Biochemist: The target is a DinB family protein from Acidobacteriota: MLALLQDLVQHKAYANAALLRAIREHEAAAQDDELRQLLHHIILANRFWLMLTLGRPFAREEEARIPESLAGIAARYRETHAQELEWISQAQESDLARMLETPFIPGRSFSVAQALMQVCLHSQGHRAQCASRLRLLGGTPPATDFILWLMERPLADWS

The starting minibinder is: MRTTEELARLVSPALLRFLQEAARRNPELDEADLAFLFDLFNSEVGAEEREIGREVGRAVREAAQ

A model of the two together, with the target as the first chain:
């Protein structure tokens, strides 16, 4: 379980970085409000589950504030994925079984493995929406299929 | 302002049930918390969807008392 989740989390970082680069390189997309909102939503949800996994506070009002620039969004992505990758690189199988609880979802708990799966699936779905919007605006979405990524496991490129 | 009936037609039944249960189990979740929870799990993203989430959060909180 751990090795597959490590691959999925690494792929998520790579795919998100590739999407952000493609959006930045197409001016109409870099200025598009719908893409900015989608990109923020992806990282908002990722941060919700990641902060719960790390045992850190999640300041709802501050987290919900959408950065005014694509650069601000990209910085949040880079920091979030770095924290997530660092954590999972040190994790053991038993860490994946730990149960998470939050007052936002009372009466239910989820394993860390389930939270990591949720952020990977959630990002993939909204990443596809971003890719579709980018194409409609005349840009070129990156090729980020998981199987293609597995051939060389390239690192996320935030430059 | 949309009515409760109009809002129920705009929200997935599973998400609505989830929000109602959250509000019932935790009285400390206010309408802004429920709106945030709506936004977190709603499949559509945008300004209109955030407005729907705020209205749903209010309606769900009020109904749970």
């Amino acid at each position: 379980m751990l090795a597959l989740l490590q691959d999925l989390v690494q792929h998520k970082a790579y795919a998100n970085a590739a999407l952000l680069r493609a959006i930045r390189e197409h001016e109409a997309a870099a200025q598009d409000d719908e893409l900015r909102q989608l990109l923020h939503h992806i990282i908002l949800a990722n941060r919700f589950w990641l902060m719960l996994t790390l045992g850190r506070p999640f300041a709802r009002e501050e987290e919900a504030r959408i950065p005014e620039s694509l650069a601000g969004i990209a910085a949040r992505y880079r920091e979030t994925h770095a924290q997530e990758l660092e954590w999972i690189s040190q994790a053991q199988e038993s860490d994946l079984a730990r149960m998470l609880e939050t007052p936002f979802i009372p009466g239910r708990s989820f394993s860390v493995a389930q939270a990591l799966m949720q952020v990977c699936l959630h990002s993939q779905g909204h990443r596809a929406q971003c890719a579709s919007r980018l194409r409609l605006l005349g840009g070129t979405p990156p090729a980020t299929d998981f199987i293609l990524w597995l051939m060389e496991r390239p690192l996320a490129d935030w430059s | 302002m949309r009515t409760t009936e109009e809002l129920a037609r705009l929200v997935s039944p599973a998400l609505l049930r989830f929000l109602q249960e959250a509000a019932r189990r935790n009285p400390e979740l206010d309408e802004a918390d429920l709106a945030f929870l709506f936004d977190l799990f709603n499949s559509e993203v945008g300004a209109e969807e955030r407005e729907i989430g705020r209205e749903v959060g209010r309606a769900v909180r009020e109904a749970a008392q």

Structural biologist: Every structure and binding change we discuss is a computational prediction, not an observation.

Biochemist: What does the binder mutant F41Y+S43T do?

Structural biologist: Predicted binding is reduced. In the parent, F41 on helix 3 lies against target W49 and I105, while loop residue S43 only grazes target H126 and Q129. The mutant has no reliable pose, so neither mutation can be singled out.

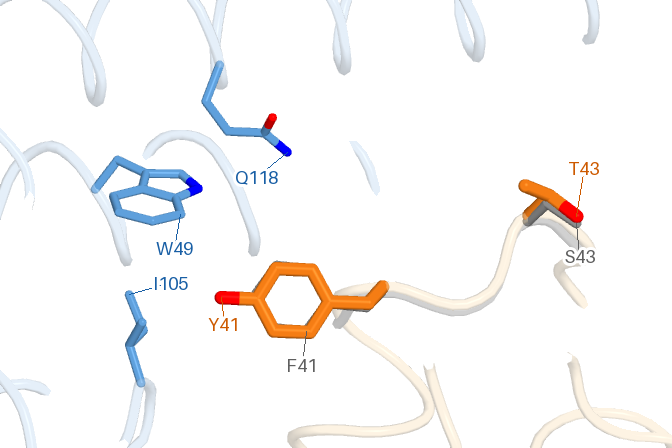
F41Y+S43T near target W49, I105 and Q118, with old side chains gray, new ones orange and target residues blue. These views use one predicted model apiece and draw its polar contacts as dashes; only those that persist from model to model count as bonds in the text.

Biochemist: And F36L, on the same helix?

Structural biologist: Computed binding goes down sharply. The parent's F36 nestles among target L44, F48, F58, R60 and F104. The mutant cannot be placed confidently, but leucine is probably too small to fill this largely aromatic pocket.

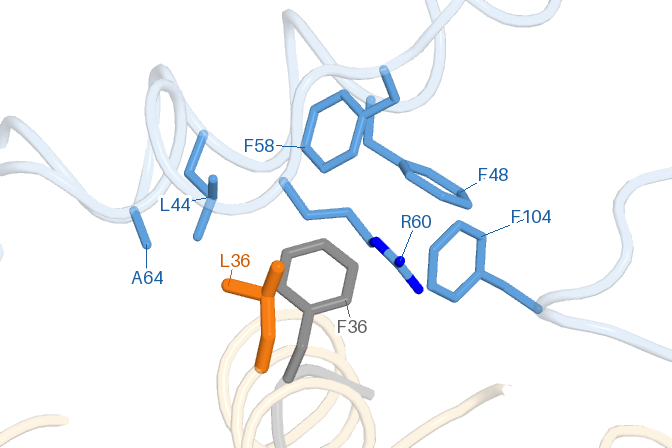
F36L with target L44, F48, F58, R60, A64 and F104.

Biochemist: How about F36N?

Structural biologist: Predicted binding is greatly reduced, again without a dependable pose. Asparagine gives up the ring and offers a polar amide to greasy surroundings, which likely suits them poorly.

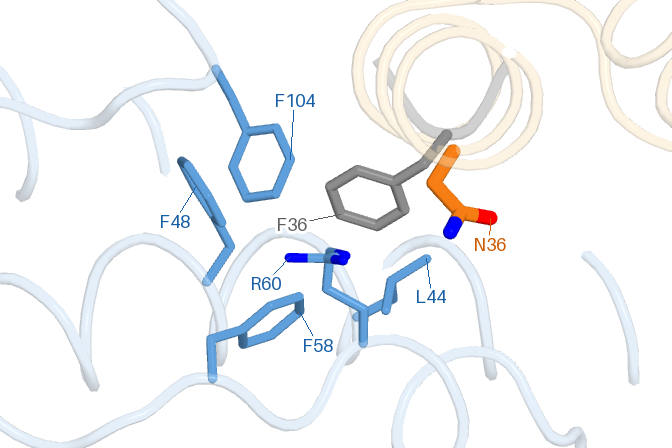
F36N amid target L44, F48, F58, R60 and F104.

Biochemist: What happens with R25F+F36E+N42H?

Structural biologist: Computed binding goes far down. In the parent, R25 on helix 2 meets target P106 and G107, and loop residue N42 brushes target H41. The new contacts are uncertain. Replacing the F36 ring with a charge could suffice, but three mutations share the result. We keep the starting design.

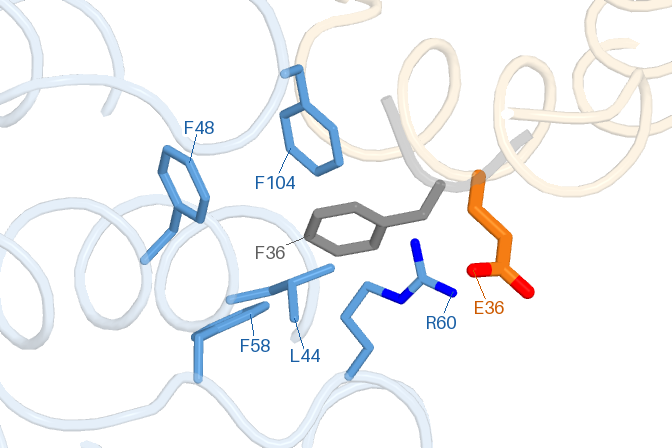
F36E with target L44, F48, F58, R60 and F104.

Biochemist: What about A22S, on helix 2?

Structural biologist: Predicted binding is improved. Alanine rests against target P106; serine keeps that contact and adds a hydrogen bond to the backbone of target F104. A small hydroxyl seems to suit the edge of this target loop. This mutant becomes the parent.

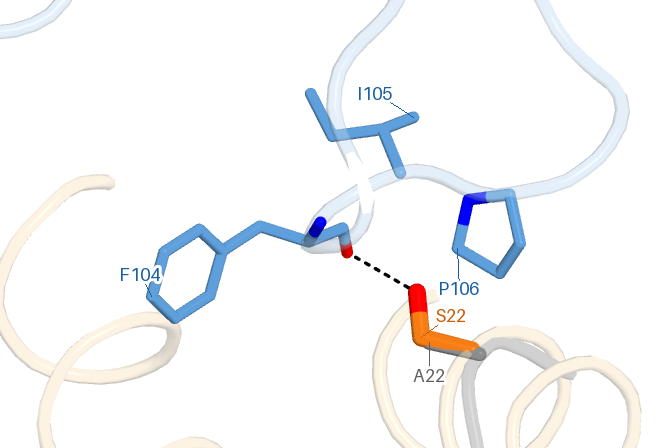
A22S beside target F104, I105 and P106.

Biochemist: How does L37H fare?

Structural biologist: Computed binding goes down. Leucine, on helix 3, leans on target F104, whereas histidine hydrogen-bonds to that residue's backbone. The bond apparently fails to repay the lost hydrophobic packing, so L37 stays.

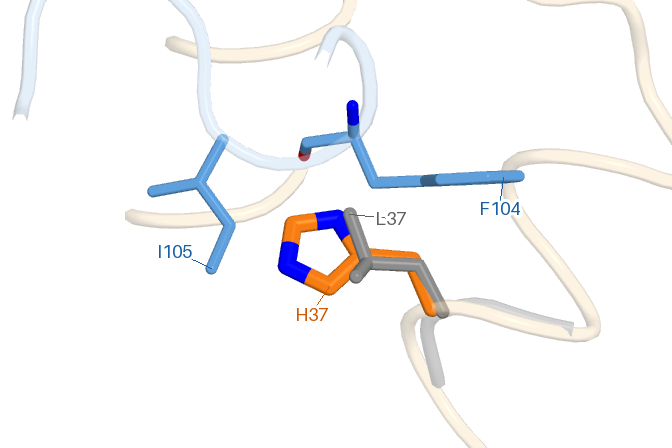
L37H beside target F104 and I105.

Biochemist: And R25L+S43D?

Structural biologist: Computed binding goes up, and this is the new parent. L25 keeps the contact with target P106, a natural partner for a nonpolar side chain, but leaves target G107. D43 merely skims target H126 and Q129, where S43 had a backbone hydrogen bond to Q129. Either mutation could be responsible.

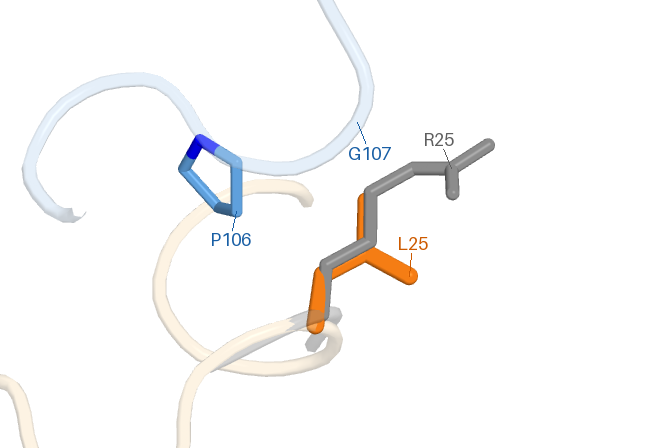
R25L next to target P106 and G107.

Biochemist: What comes of T4V+A47E?

Structural biologist: Predicted binding is essentially unchanged, so the parent stays. Position 4, on helix 1, has no lasting target contact either way. Position 47, on helix 4, keeps its hydrogen bond to target Q37, which uses the backbone and needs no particular side chain. Binder D39 loses a backbone bond to target H41 at no evident cost.

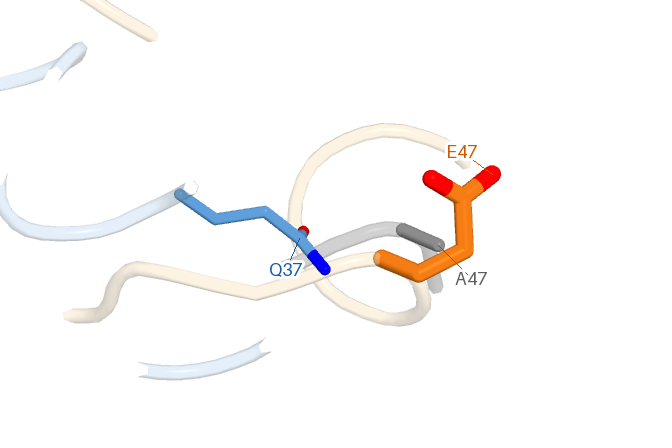
A47E near target Q37.

Biochemist: What about S22V+L25E+G57A?

Structural biologist: Predicted binding is reduced by a wide margin. Positions 22 and 25 both let go of target P106, with V22 only brushing target F104. Position 57 stays clear of the target. Binder N26, L29 and D39 also lose contacts with target P103, F104 and H41, respectively. A branched side chain and a charge together may dislodge the binder from the target loop.

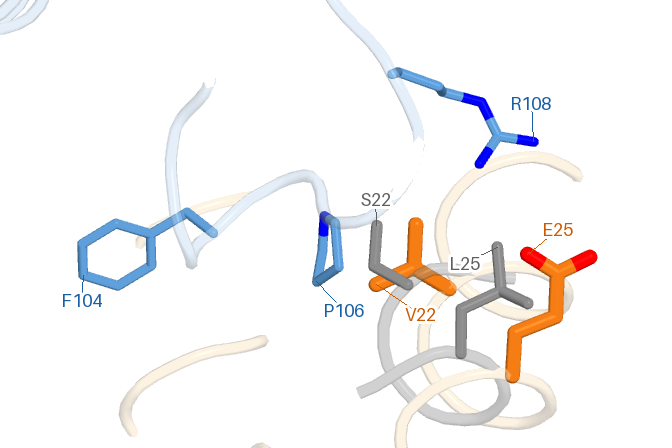
S22V+L25E with target F104, P106 and R108.

Biochemist: And S12D+F38H+N42S?

Structural biologist: Predicted binding is improved, and all three carry forward. Positions 12 and 38 have no steady contact before or after. S42 grazes target H126 as well as H41, while binder D39 loses its backbone bond to H41. These contacts don't explain the gain.

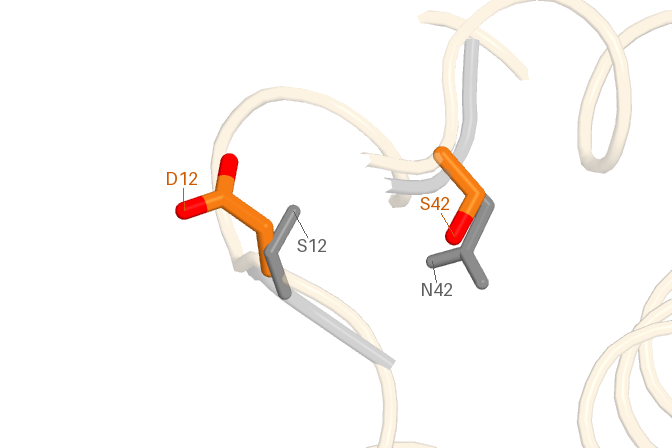
N42S and S12D, with no target residue close enough to draw.

Biochemist: How does F18Y+L29R compare?

Structural biologist: Computed binding goes down steeply. Y18, on helix 2, touches target I105 as phenylalanine did. Loop residue R29 keeps leucine's contact with target F104 and hydrogen-bonds to the backbone of target P103. But binder S22 and N26 lose their bonds to that loop, and N26 leaves target P106. Helix 3 gains some packing, so the binder may shift at the expense of those bonds.

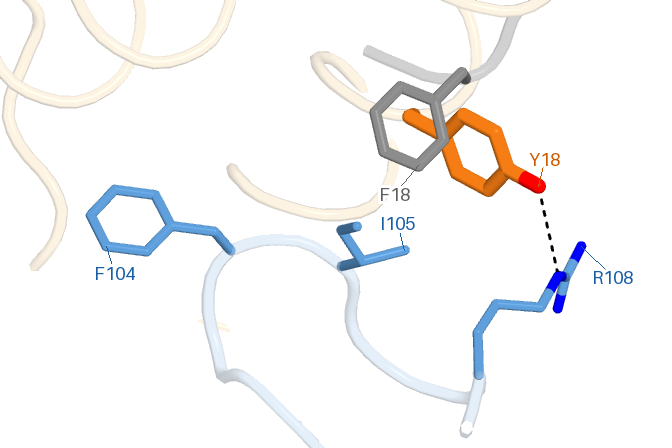
F18Y with target F104, I105 and R108.

Biochemist: What does S22V+R24A+L25R do?

Structural biologist: Predicted binding is heavily reduced. V22 still meets target P106 but has no hydroxyl for the bond to target F104. R25 trades leucine's P106 contact for a glancing one with target G107. Position 24 makes no steady contact, and binder V45 slips off target Q37. Both mutants with V22 also put a charge at 25, so I can't separate the effects.

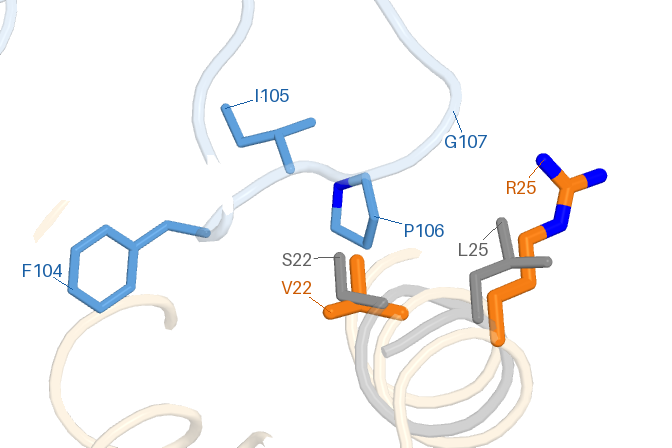
S22V+L25R along target F104, I105, P106 and G107.

Biochemist: And V45S?

Structural biologist: Computed binding goes down. Valine, in the loop after helix 3, sits against target Q37, L38 and H41; serine reaches only H41. This patch probably needs the nonpolar bulk.

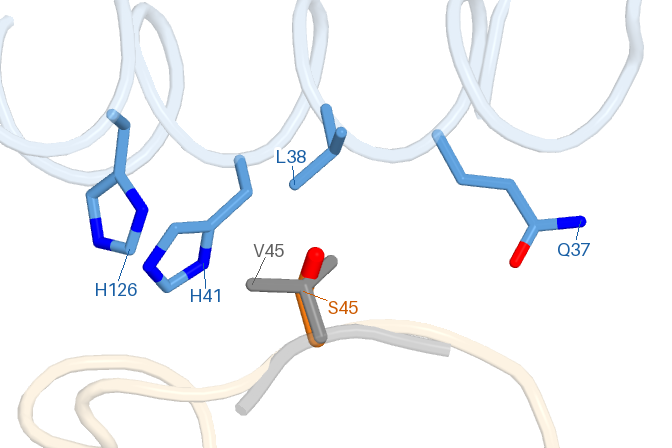
V45S with target Q37, L38, H41 and H126.

Biochemist: What about N26S+L29I+S42N?

Structural biologist: Predicted binding is reduced. The shorter S26 stays on target P106 but loses asparagine's hydrogen bond to the target P103 backbone. I29 leaves target F104 and hardly reaches P103, and N42 gives up serine's light touch on target H41 and H126. Any of these losses might matter.

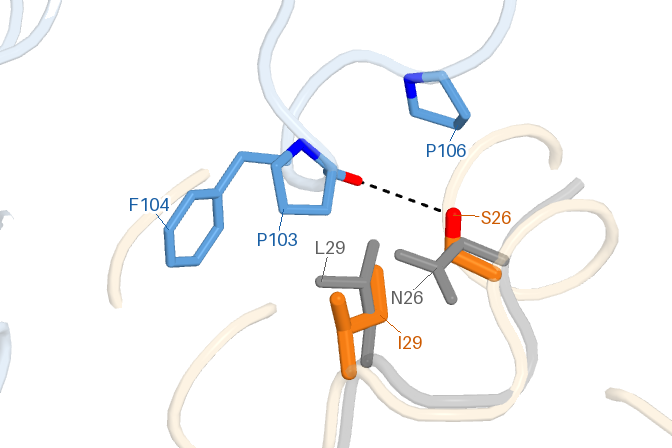
N26S+L29I beside target P103, F104 and P106.

Biochemist: And A47E by itself?

Structural biologist: Computed binding holds about level. Alanine and glutamate both just skim target Q37, suggesting this side chain contributes little. The parent keeps alanine.

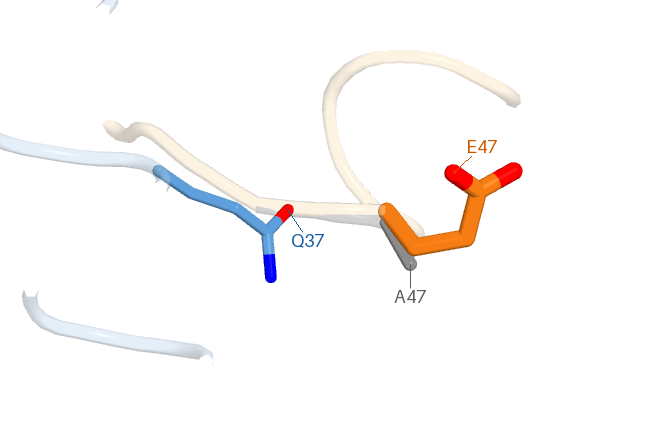
A47E alongside target Q37.

Biochemist: What happens with F18V?

Structural biologist: Computed binding goes up, making this the parent. Phenylalanine lies against target I105, while valine has no steady target contact. Losing a contact doesn't explain a gain, though a smaller side chain might let helix 2 settle more comfortably.

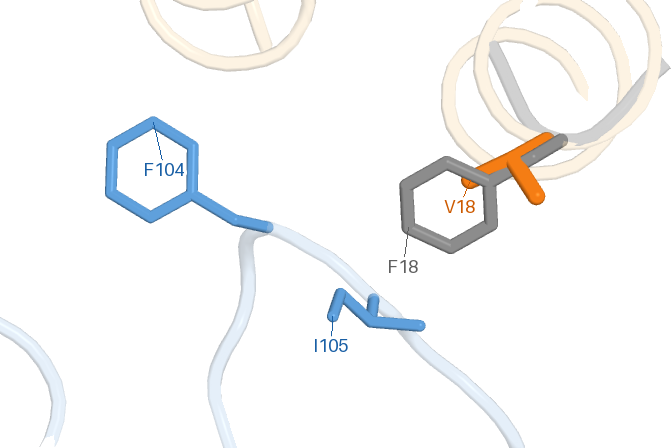
F18V near target F104 and I105.

Biochemist: How about L29F+D43E+R50S?

Structural biologist: Predicted binding is strongly reduced. F29 touches target P103 as well as F104, but binder S22 loses its bond to F104, N26 leaves target P106, and D33 comes off F104. The ring may crowd its neighbors. E43 also loses the backbone bond to target Q129 that D43 makes in this parent, and S50, on helix 4, loses arginine's hydrogen bond to target Q37. The cost may be shared.

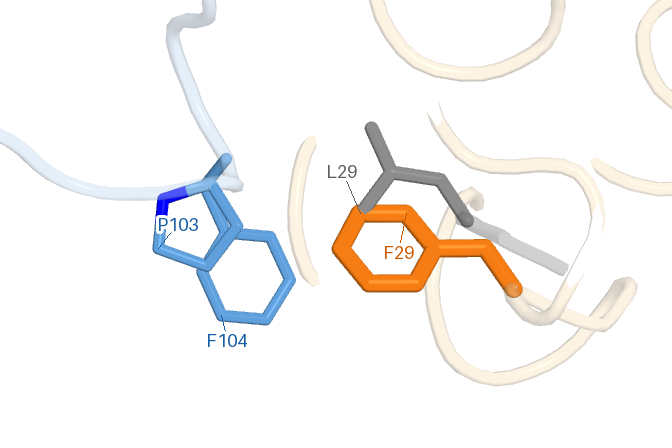
L29F beside target P103 and F104.

Biochemist: And F41Y by itself?

Structural biologist: Computed binding goes down. Tyrosine stays against target W49 and hydrogen-bonds to it, and binder L40 gains contact with target L44, but the packing with target I105 disappears. As with L37H, a new hydrogen bond seems a poor trade for a hydrophobic contact.

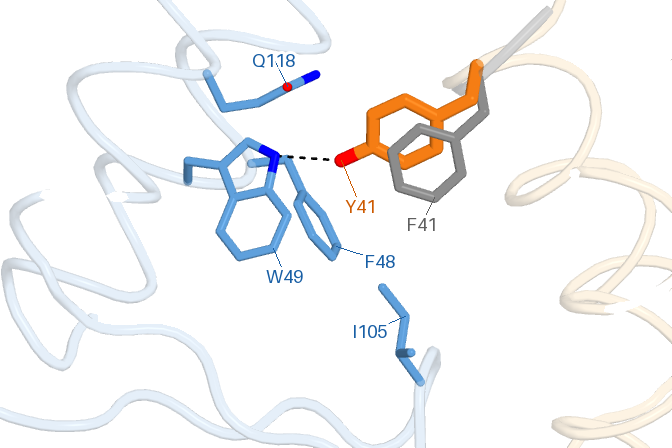
F41Y with target F48, W49, I105 and Q118.

Biochemist: Which design comes out best overall?

Structural biologist: The current parent, carrying S12D+F18V+A22S+R25L+F38H+N42S+S43D. Its predicted binding is greatly improved over the start, and its modelled interface is confident. Its sequence is: MRTTEELARLVDPALLRVLQESARLNPELDEADLAFLHDLFSDEVGAEEREIGREVGRAVREAAQ

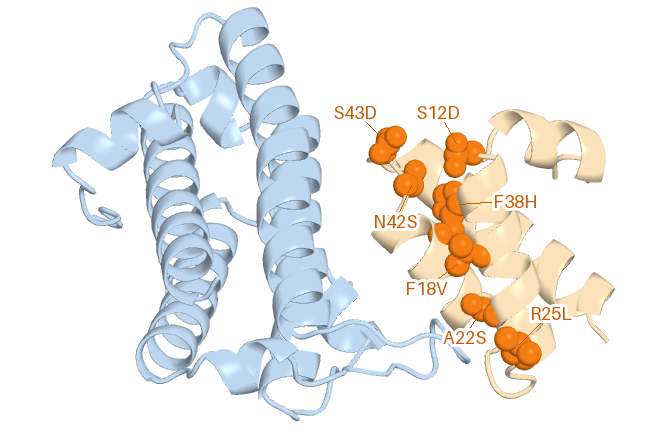
The final complex, with the target pale blue, the binder pale orange and side chains that differ from the start as orange spheres.

Biochemist: So what does this target want from a binder?

Structural biologist: The predictions favor a hydrophobic face on helix 3: F36 in the aromatic pocket, L37 on target F104, L40 on target A45 and F48, and F41 against target W49 and I105. Binder D33 adds a salt bridge with target R60, although neither it nor L40 is varied here.

Along the target's P103 to P106 loop, they favor small polar side chains, S22 and N26, bonding to the backbone, with leucines at binder positions 25 and 29 and valine over phenylalanine at 18. On the other flank, binder V45 covers target Q37, L38 and H41, R50 bonds to Q37, and the D43 backbone bonds to target Q129. The support for positions 25, 26, 29, 43 and 50 comes only from combined mutations.

The predictions argue against losing the ring at binder position 36, putting polar groups at 37, 41 or 45, and, more tentatively, crowding 22 or 29. An extra hydrogen bond appears to help when the packing around it survives.